# Redesigning a nanobody against a UPF0033 domain-containing protein from Piscirickettsiaceae

Target sequence: MTPTDNTDQNANPLFVDARGLKCPMPVIKLQQAIRQLKNGSEIASKTSRDTCQIIMACTDAGAPKDIESWCRVNRHTFLGCEPADDGYQCRIEVTL

Starting nanobody, numbered sequentially rather than by an antibody scheme: EVQLVESGGGLVQAGGSLRLSCVASGIGASVDLMAWYRQPPGNERDWVATILNGFILYADSVKGRFTVSRDNAKNTLYLQMNSLEPEDTATYYCWDINRDIWGQGTLVTVSS

Structure prediction before any mutation:
């Protein structure tokens, strides 16, 4: 039996929960998540992709600025933060 | 294989300054993704500062008084501590974030 060949199905962002955590932990958790994505240690798609998205749930008011600044220094794309029920969800696009 | 050794702690009067060093040794050692933490006597470790490549964050309690720097050629992370207060009394540790390795710490005592 041959697996179905679908090379563009992985639209699911990686979710990182940093709610309740204060500086520096949201940025550290983001860095650790990106490291794991680059190592391929998640239940990763078998497809080769150039980018992956991360959604970070945060409650610390300073986290969006820290994440944006960190993304700029590390050449990842900060797509923005939107309000959520109990904080923010920040979306990041990571180059793999 | 990588080891971290802190130094530079000591006794200093309030208002004084100290510079701590954290030397990373061993194959593959670097000081690119590091943090400083401190543990006051009888208390939990508190975050002081983090460096993630060219990105540096400080705890509010030390902002403007403490400065992180590094010398990549020597694999050494520094913490310059100015305007020290008795509340800064603690054992200071460096932490290699990705390797999850801690140094043994260096004691800073600030007398009033």
């Amino acid at each position: 039996m041959t697996p179905t060949d679908n090379t563009d199905q992985n639209a699911n962002p990686l979710f990182v929960d940093a709610r309740g955590l204060k500086c520096p932990m949201p940025v550290i958790k983001l860095q650790q998540a990106i490291r794991q994505l680059k190592n391929g240690s998640e239940i990763a798609s078998k497809t080769s992709r150039d980018t992956c998205q991360i959604i970070m749930a945060c409650t610390d008011a300073g986290a969006p600025k820290d994440i944006e600044s960190w993304c700029r220094v590390n050449r990842h794309t900060f797509l923005g933060c939107e309000p959520a029920d109990d904080g923010y969800q920040c979306r990041i696009e990571v180059t793999l | 294989e990588v080891q971290l050794v802190e130094s530079g702690g000591g006794l200093v009067q309030a208002g004084g300054s100290l510079r701590l060093s954290c030397v990373a040794s061993g194959i593959g050692a670097s000081v690119d993704l590091m943090a400083w933490y401190r543990q006051p006597p009888g208390n939990e470790r508190d975050w002081v500062a983090t460096i993630l490549n060219g990105f540096i964050l400080y705890a509010d309690s030390v902002k403007g008084r403490f400065t992180v720097s590094r010398d990549n050629a020597k694999n050494t992370l520094y913490l310059q501590m100015n305007s020290l207060e008795p509340e800064d009394t603690a054992t200071y540790y460096c932490w290699d974030i990705n390797r999850d390795i801690w140094g043994q710490g260096t004691l800073v005592t600030v007398s009033s």

The structures and binding effects described here, however plausible, are computed rather than measured.

## Asn53Thr/Leu57His

In the binder's CDR2 loop, Asn53 hydrogen-bonds to target Asn74, and Leu57 rests against target Pro24. Once Asn53Thr/Leu57His is introduced, the nanobody is predicted to become a weaker binder. The variant cannot be placed reliably on the target, so no new contacts explain the loss. The starting sequence remains the working design.

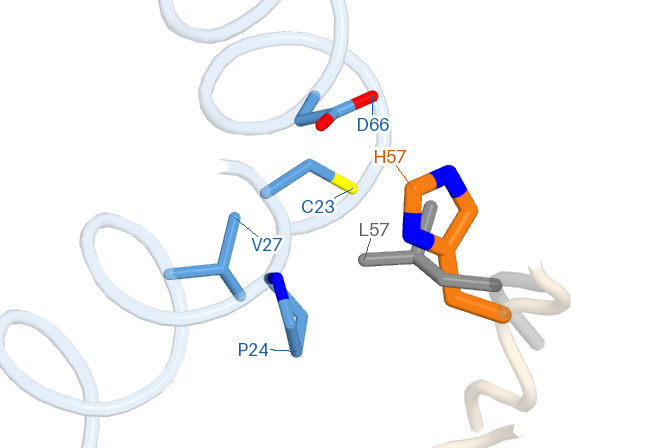
Leu57His near target Cys23, Pro24, Val27 and Asp66, with the old side chain gray, the new one orange and target residues blue. Each close-up shows one of several predicted models, with close polar atoms joined by dashes; the description keeps to bonds found in a majority of the models.

## Leu57Met

This variant changes only Leu57, the neighbor of target Pro24. With methionine there, the binder is expected to hold the target more firmly. Met57 keeps that contact and also reaches target Val27 and Asp66, probably because its longer, unbranched side chain can lie along more of the surface. Leu57Met enters the working design.

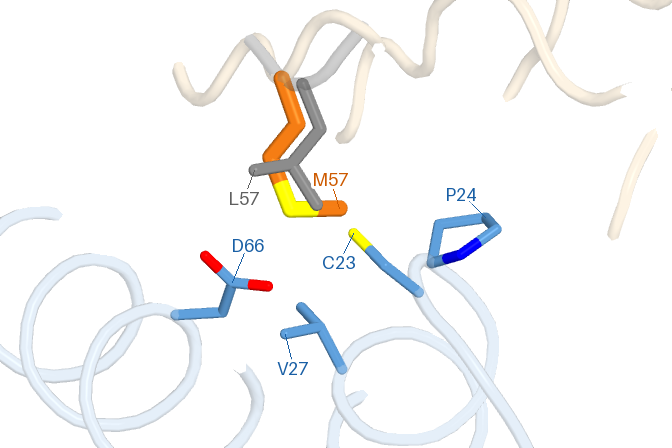
Leu57Met beside target Cys23, Pro24, Val27 and Asp66.

## Leu33Tyr/Trp95Phe

Binder Leu33, in CDR1, contacts target Gln31, while Trp95, in CDR3, contacts target Ile28. The pair of mutations makes for an essentially unchanged binder in the prediction. Tyr33 still meets Gln31, but Phe95 only grazes target Gln32. Binder Leu52 and Ile97 gain contacts with Gln31, and the Leu52 backbone hydrogen-bonds to target Asn74, perhaps offsetting the smaller ring. Neither mutation is kept.

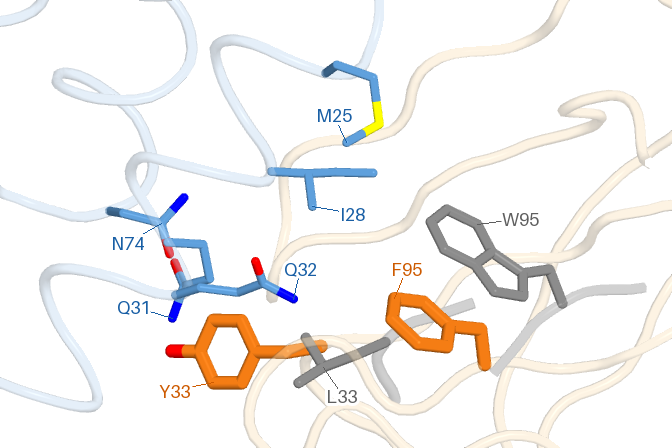
Leu33Tyr/Trp95Phe with target Met25, Ile28, Gln31, Gln32 and Asn74.

## Leu52Phe/Phe55Tyr

In CDR2, Leu52 leans on target Trp70, and Phe55 covers target Ser69, Trp70 and Val73. Once both are replaced, the nanobody becomes a much weaker binder in the model. No dependable binding position emerges. A ring at 52 or an added hydroxyl at 55 might crowd the target helix, and the working design stays as it is.

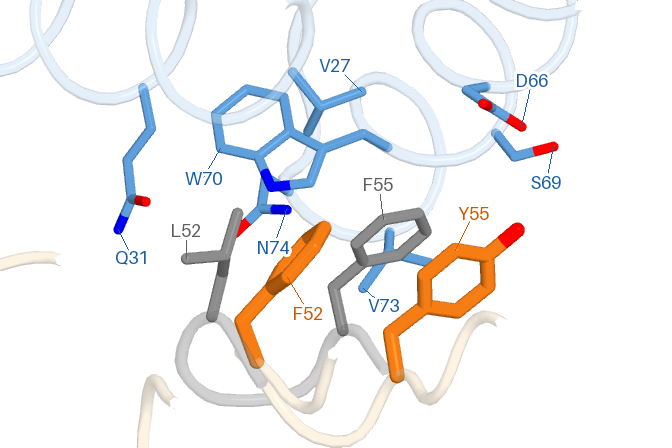
Leu52Phe/Phe55Tyr near target Ser69, Trp70, Val73 and Asn74.

## Leu52Glu/Phe55Leu

The same binder residues flanking target Trp70 now become glutamate and leucine. The predicted hold on the target is far less firm. The complex is too uncertain to inspect, but a charge beside a nonpolar surface and the loss of an aromatic ring could both be costly. The variant is dropped.

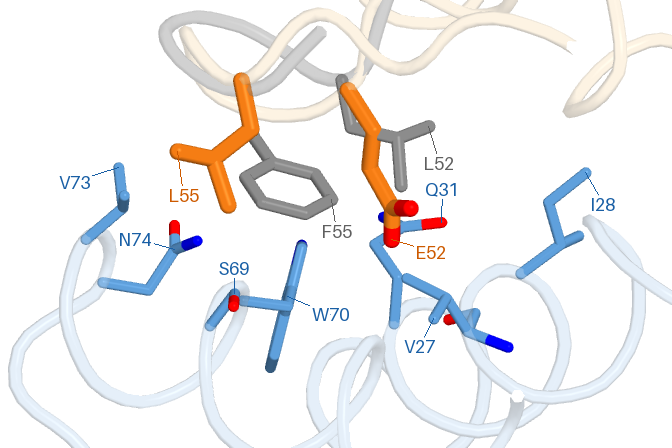
Leu52Glu/Phe55Leu laid onto the working design's pose, near target Val27, Trp70 and Val73.

## Leu52Met/Met57Tyr

Binder Leu52 contacts target Trp70, and Met57 spans target Pro24, Val27 and Asp66. Replacing them with methionine and tyrosine makes for a far worse predicted binder. No clear docking arrangement is found. Both variants with a ring at 57 have fared poorly, which may reflect a need for flexibility, although each carries a second mutation. The working design is retained.

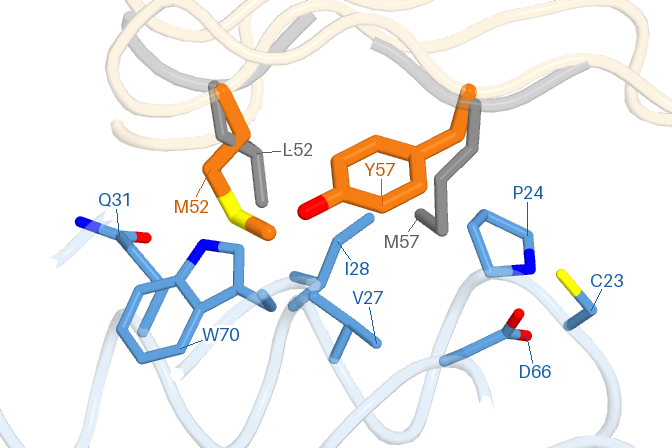
Leu52Met/Met57Tyr laid onto the working design's pose, near target Pro24, Val27, Asp66 and Trp70.

## Leu52Phe/Phe55Leu

Here the binder's leucine and phenylalanine beside target Trp70 trade places. Once they are swapped, the nanobody is computed to bind far more weakly. Its placement is again uncertain. Since composition is unchanged, the position of each shape seems to matter more than overall hydrophobicity. The swap is discarded.

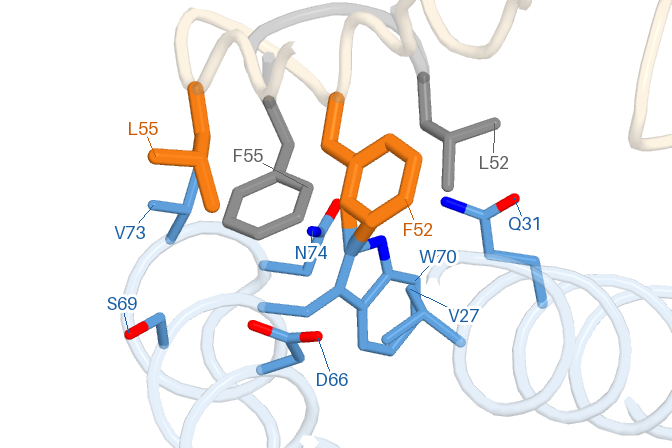
Leu52Phe/Phe55Leu near target Val27, Ser69, Trp70 and Val73.

## Leu33Asn/Leu52Asn

Binder Leu33 lies against target Gln31, and Leu52 against target Trp70. With asparagine at both positions, the binder is expected to grip less firmly. Both new amides hydrogen-bond to Gln31, and Asn52 still touches Trp70. Those bonds may not repay the cost of stripping water from polar groups and giving up leucine's nonpolar surface. The pair is not adopted.

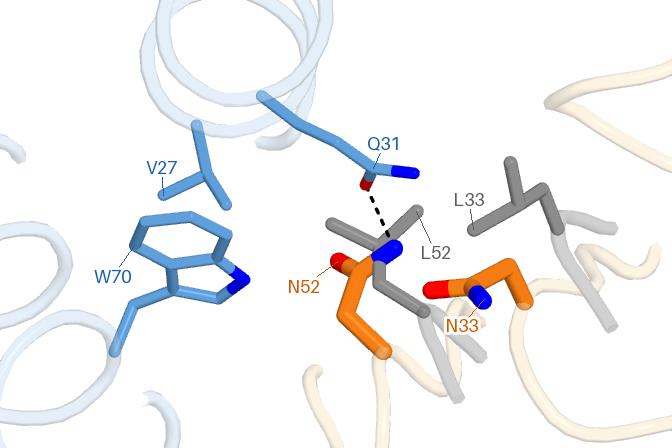
Leu33Asn/Leu52Asn with target Val27, Gln31 and Trp70.

## Leu33Gly/Thr50Ile

Leu33 is the binder's CDR1 contact with target Gln31, while Thr50, in CDR2, only brushes target Pro24 and Ile28. These mutations make for about the same predicted binding. Gly33 has no lasting contact, Ile50 settles against Pro24, and binder Met57 loses target Pro24 and Val27. Meanwhile, binder Leu52 gains Gln31, framework Trp47 hydrogen-bonds to the target's Cys23 backbone, and the Ile97 backbone bonds to target Gln32. Gains and losses appear to cancel, and the working design stands.

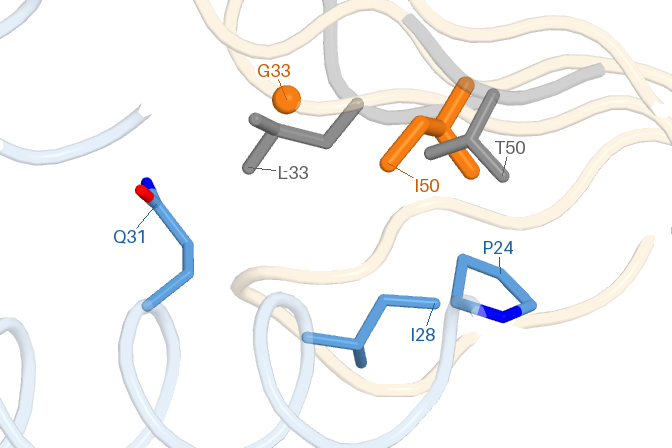
Leu33Gly/Thr50Ile with target Pro24, Ile28 and Gln31.

## Leu52Phe/Asn98Tyr

Binder Leu52 sits against target Trp70, and Asn98, in CDR3, against target Arg35. Once both become aromatic, the predicted binding is much weaker. The model offers no trustworthy complex. Every variant containing Phe52 has lost heavily, suggesting that its ring fits badly, though it is never tested alone. Both mutations are set aside.

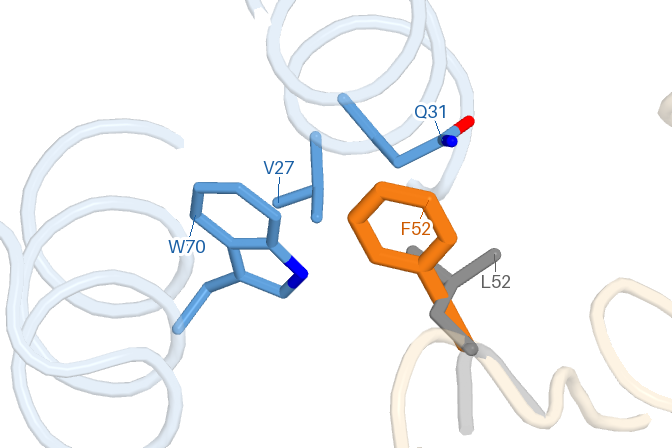
Leu52Phe laid onto the working design's pose, near target Val27, Gln31 and Trp70.

## Leu52Ile/Asn53Thr

In the working design, Leu52 contacts target Trp70, while Asn53 has no steady partner. With isoleucine and threonine in their places, the binder is predicted to hold on more firmly. Ile52 meets target Val27, Ile28, Gln31 and Trp70, and its backbone hydrogen-bonds to Trp70. Thr53 bonds to Trp70 and, through both side chain and backbone, to target Asn74. Binder Thr50 also closes against target Pro24.

Both new residues branch at the beta carbon, which may shape the loop to fit between the target helices. Neither can take sole credit, and Thr53 also appeared in the weaker variant with His57. Both join the working design.

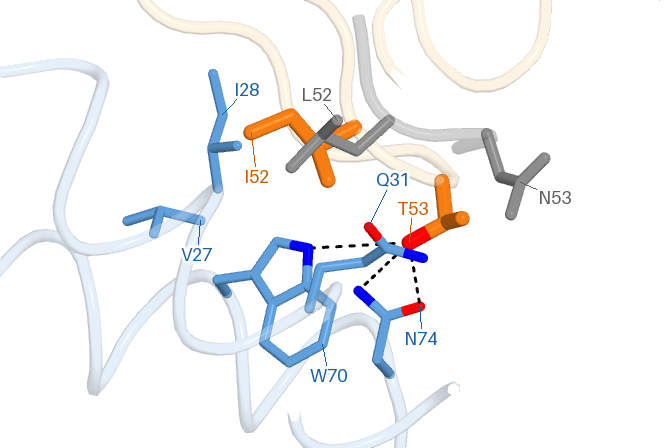
Leu52Ile/Asn53Thr with target Val27, Ile28, Gln31, Trp70 and Asn74.

## Thr50Arg/Phe55Ser

Binder Thr50 now contacts target Pro24, and Phe55 lies over target Ser69 and Trp70. Substituting arginine and serine makes for a much worse binder in the prediction. The variant finds no convincing position. A long, charged side chain may be hard to fit beside Pro24, and serine cannot cover the surface that phenylalanine does. Neither is carried forward.

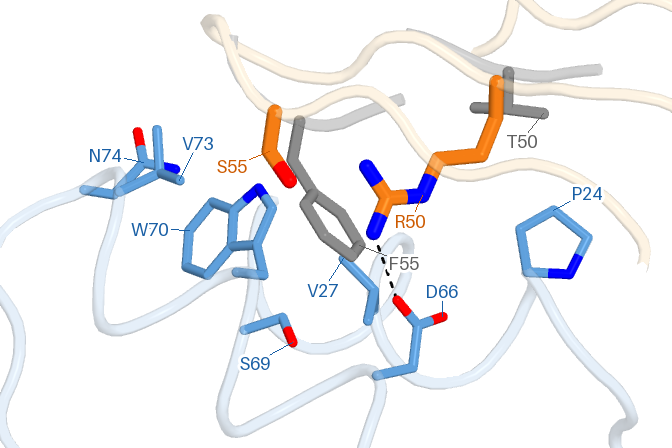
Thr50Arg/Phe55Ser near target Pro24, Ser69 and Trp70.

## Gly54Arg/Trp95Val

Binder Gly54, in CDR2, only skims target Val73, as Trp95 now does target Ile28. Once arginine and valine are introduced, the nanobody becomes a far weaker predicted binder. Arg54 remains marginal, and Val95 has no consistent contact. Binder Phe55 gains Val73, but Leu33 loses target Gln31, and Ile52 and Thr53 lose their hydrogen bonds to target Trp70. The loop may need glycine's backbone freedom, or the interface may need aromatic bulk at 95. The working design is unchanged.

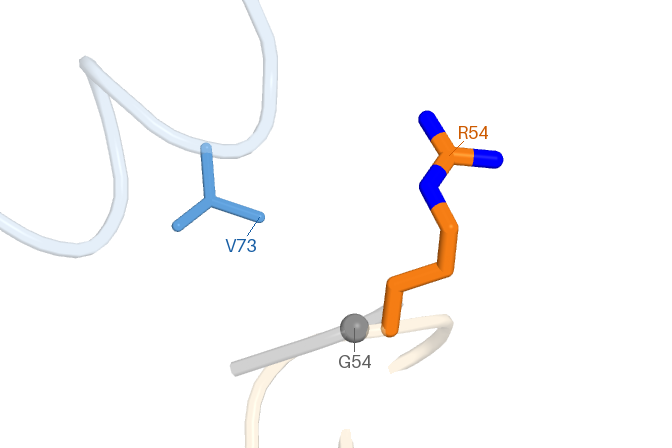
Gly54Arg beside target Val73.

## Phe55Ser/Asn98His

Binder Phe55 contacts target Ser69 and Trp70, and Asn98 contacts target Arg35. With serine and histidine there, the modelled grip is far less firm. No binding arrangement can be assigned with confidence. Exposing the Trp70 surface is a plausible cause, as in the other Ser55 variant, but His98 may contribute. The variant is not kept.

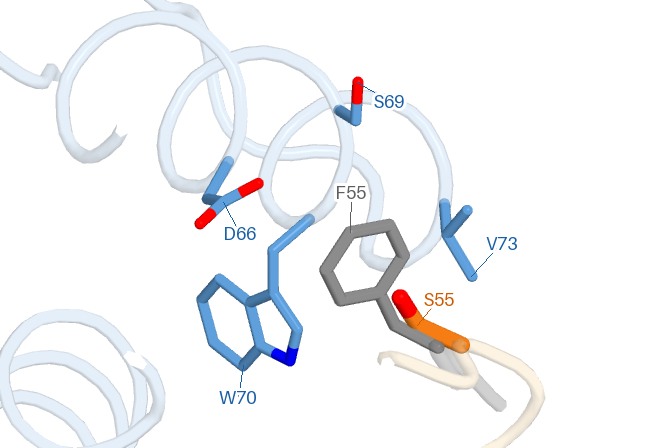
Phe55Ser laid onto the working design's pose, near target Asp66, Ser69, Trp70 and Val73.

## Leu33Asn/Ile97Phe

Binder Leu33 rests on target Gln31, and Ile97, in CDR3, on target Ile28. This pair makes for a much better predicted binder. Asn33 makes only glancing contact with Gln31. Phe97 keeps Ile28 and adds a backbone hydrogen bond to target Gln32, while binder Trp95 now meets target Met25. The larger ring may seat CDR3 better along this helix, though the two mutations are not separated. Both enter the working design.

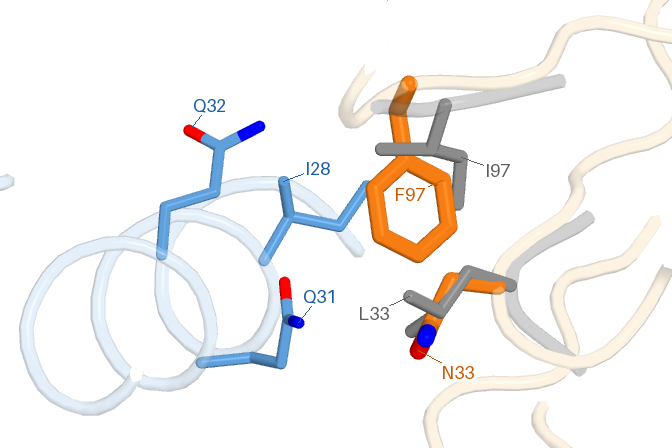
Leu33Asn/Ile97Phe with target Ile28, Gln31 and Gln32.

## Ile52Ala

Binder Ile52 bridges target Val27, Ile28, Gln31 and Trp70. Once it is trimmed to alanine, the nanobody is predicted to bind far more weakly. The complex can no longer be modelled reliably. This single mutation isolates the side chain, whose nonpolar bulk probably fills the space between the helices. Ile52 stays.

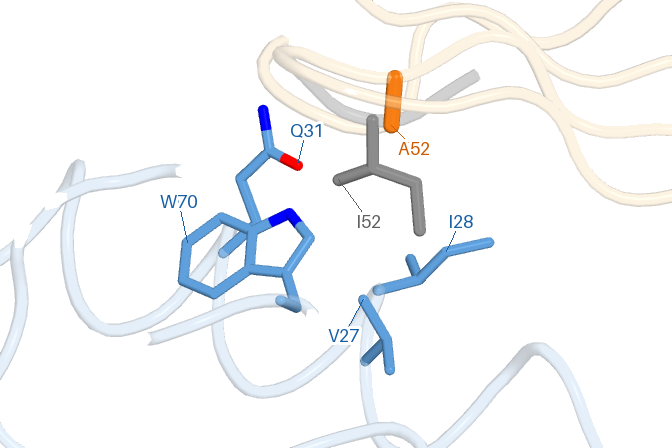
Ile52Ala with target Val27, Ile28, Gln31 and Trp70.

## The resulting design

The best design carries Leu33Asn/Leu52Ile/Asn53Thr/Leu57Met/Ile97Phe. It has a confidently modelled interface and is predicted to bind far better than the starting nanobody.

Final sequence: EVQLVESGGGLVQAGGSLRLSCVASGIGASVDNMAWYRQPPGNERDWVATIITGFIMYADSVKGRFTVSRDNAKNTLYLQMNSLEPEDTATYYCWDFNRDIWGQGTLVTVSS

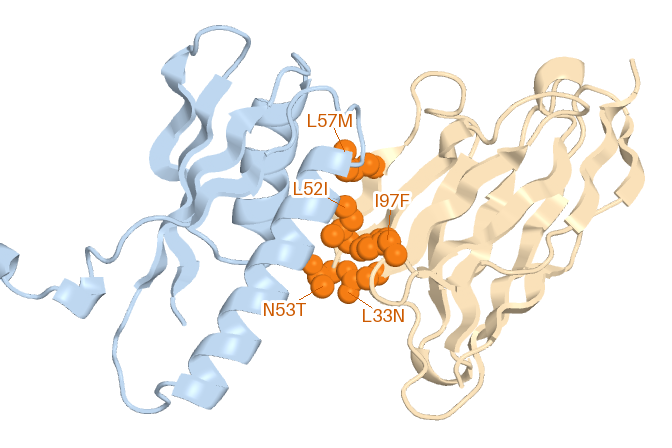
The final complex, with the target pale blue, the binder pale orange and side chains that differ from the start as orange spheres.

## What this target wants from a binder

The predictions favor close nonpolar packing across two target helices, supported by backbone hydrogen bonds. Binder position 52 is central and suits a medium, branched side chain such as isoleucine, reaching target Val27, Ile28, Gln31 and Trp70. Nearby, they favor threonine at 53 against target Asn74 and phenylalanine at 55 over target Ser69 and Trp70. Flexible methionine at 57 joins binder Trp47 and Thr50 around target Pro24.

In CDR3, the favored design has Trp95 against target Met25, Phe97 against target Ile28, and a small polar Asn98 that hydrogen-bonds to target Gln32 beside Arg35. Binder position 33 appears tolerant of varied sizes and polarities.

The clearest thing to avoid is shrinking position 52 to alanine. Paired mutations give less certain warnings against phenylalanine, methionine or polar residues at 52, replacing Phe55, rings at 57 or 98, arginine at 50 or 54, and valine at 95. Extra hydrogen bonds alone do not ensure tighter predicted binding.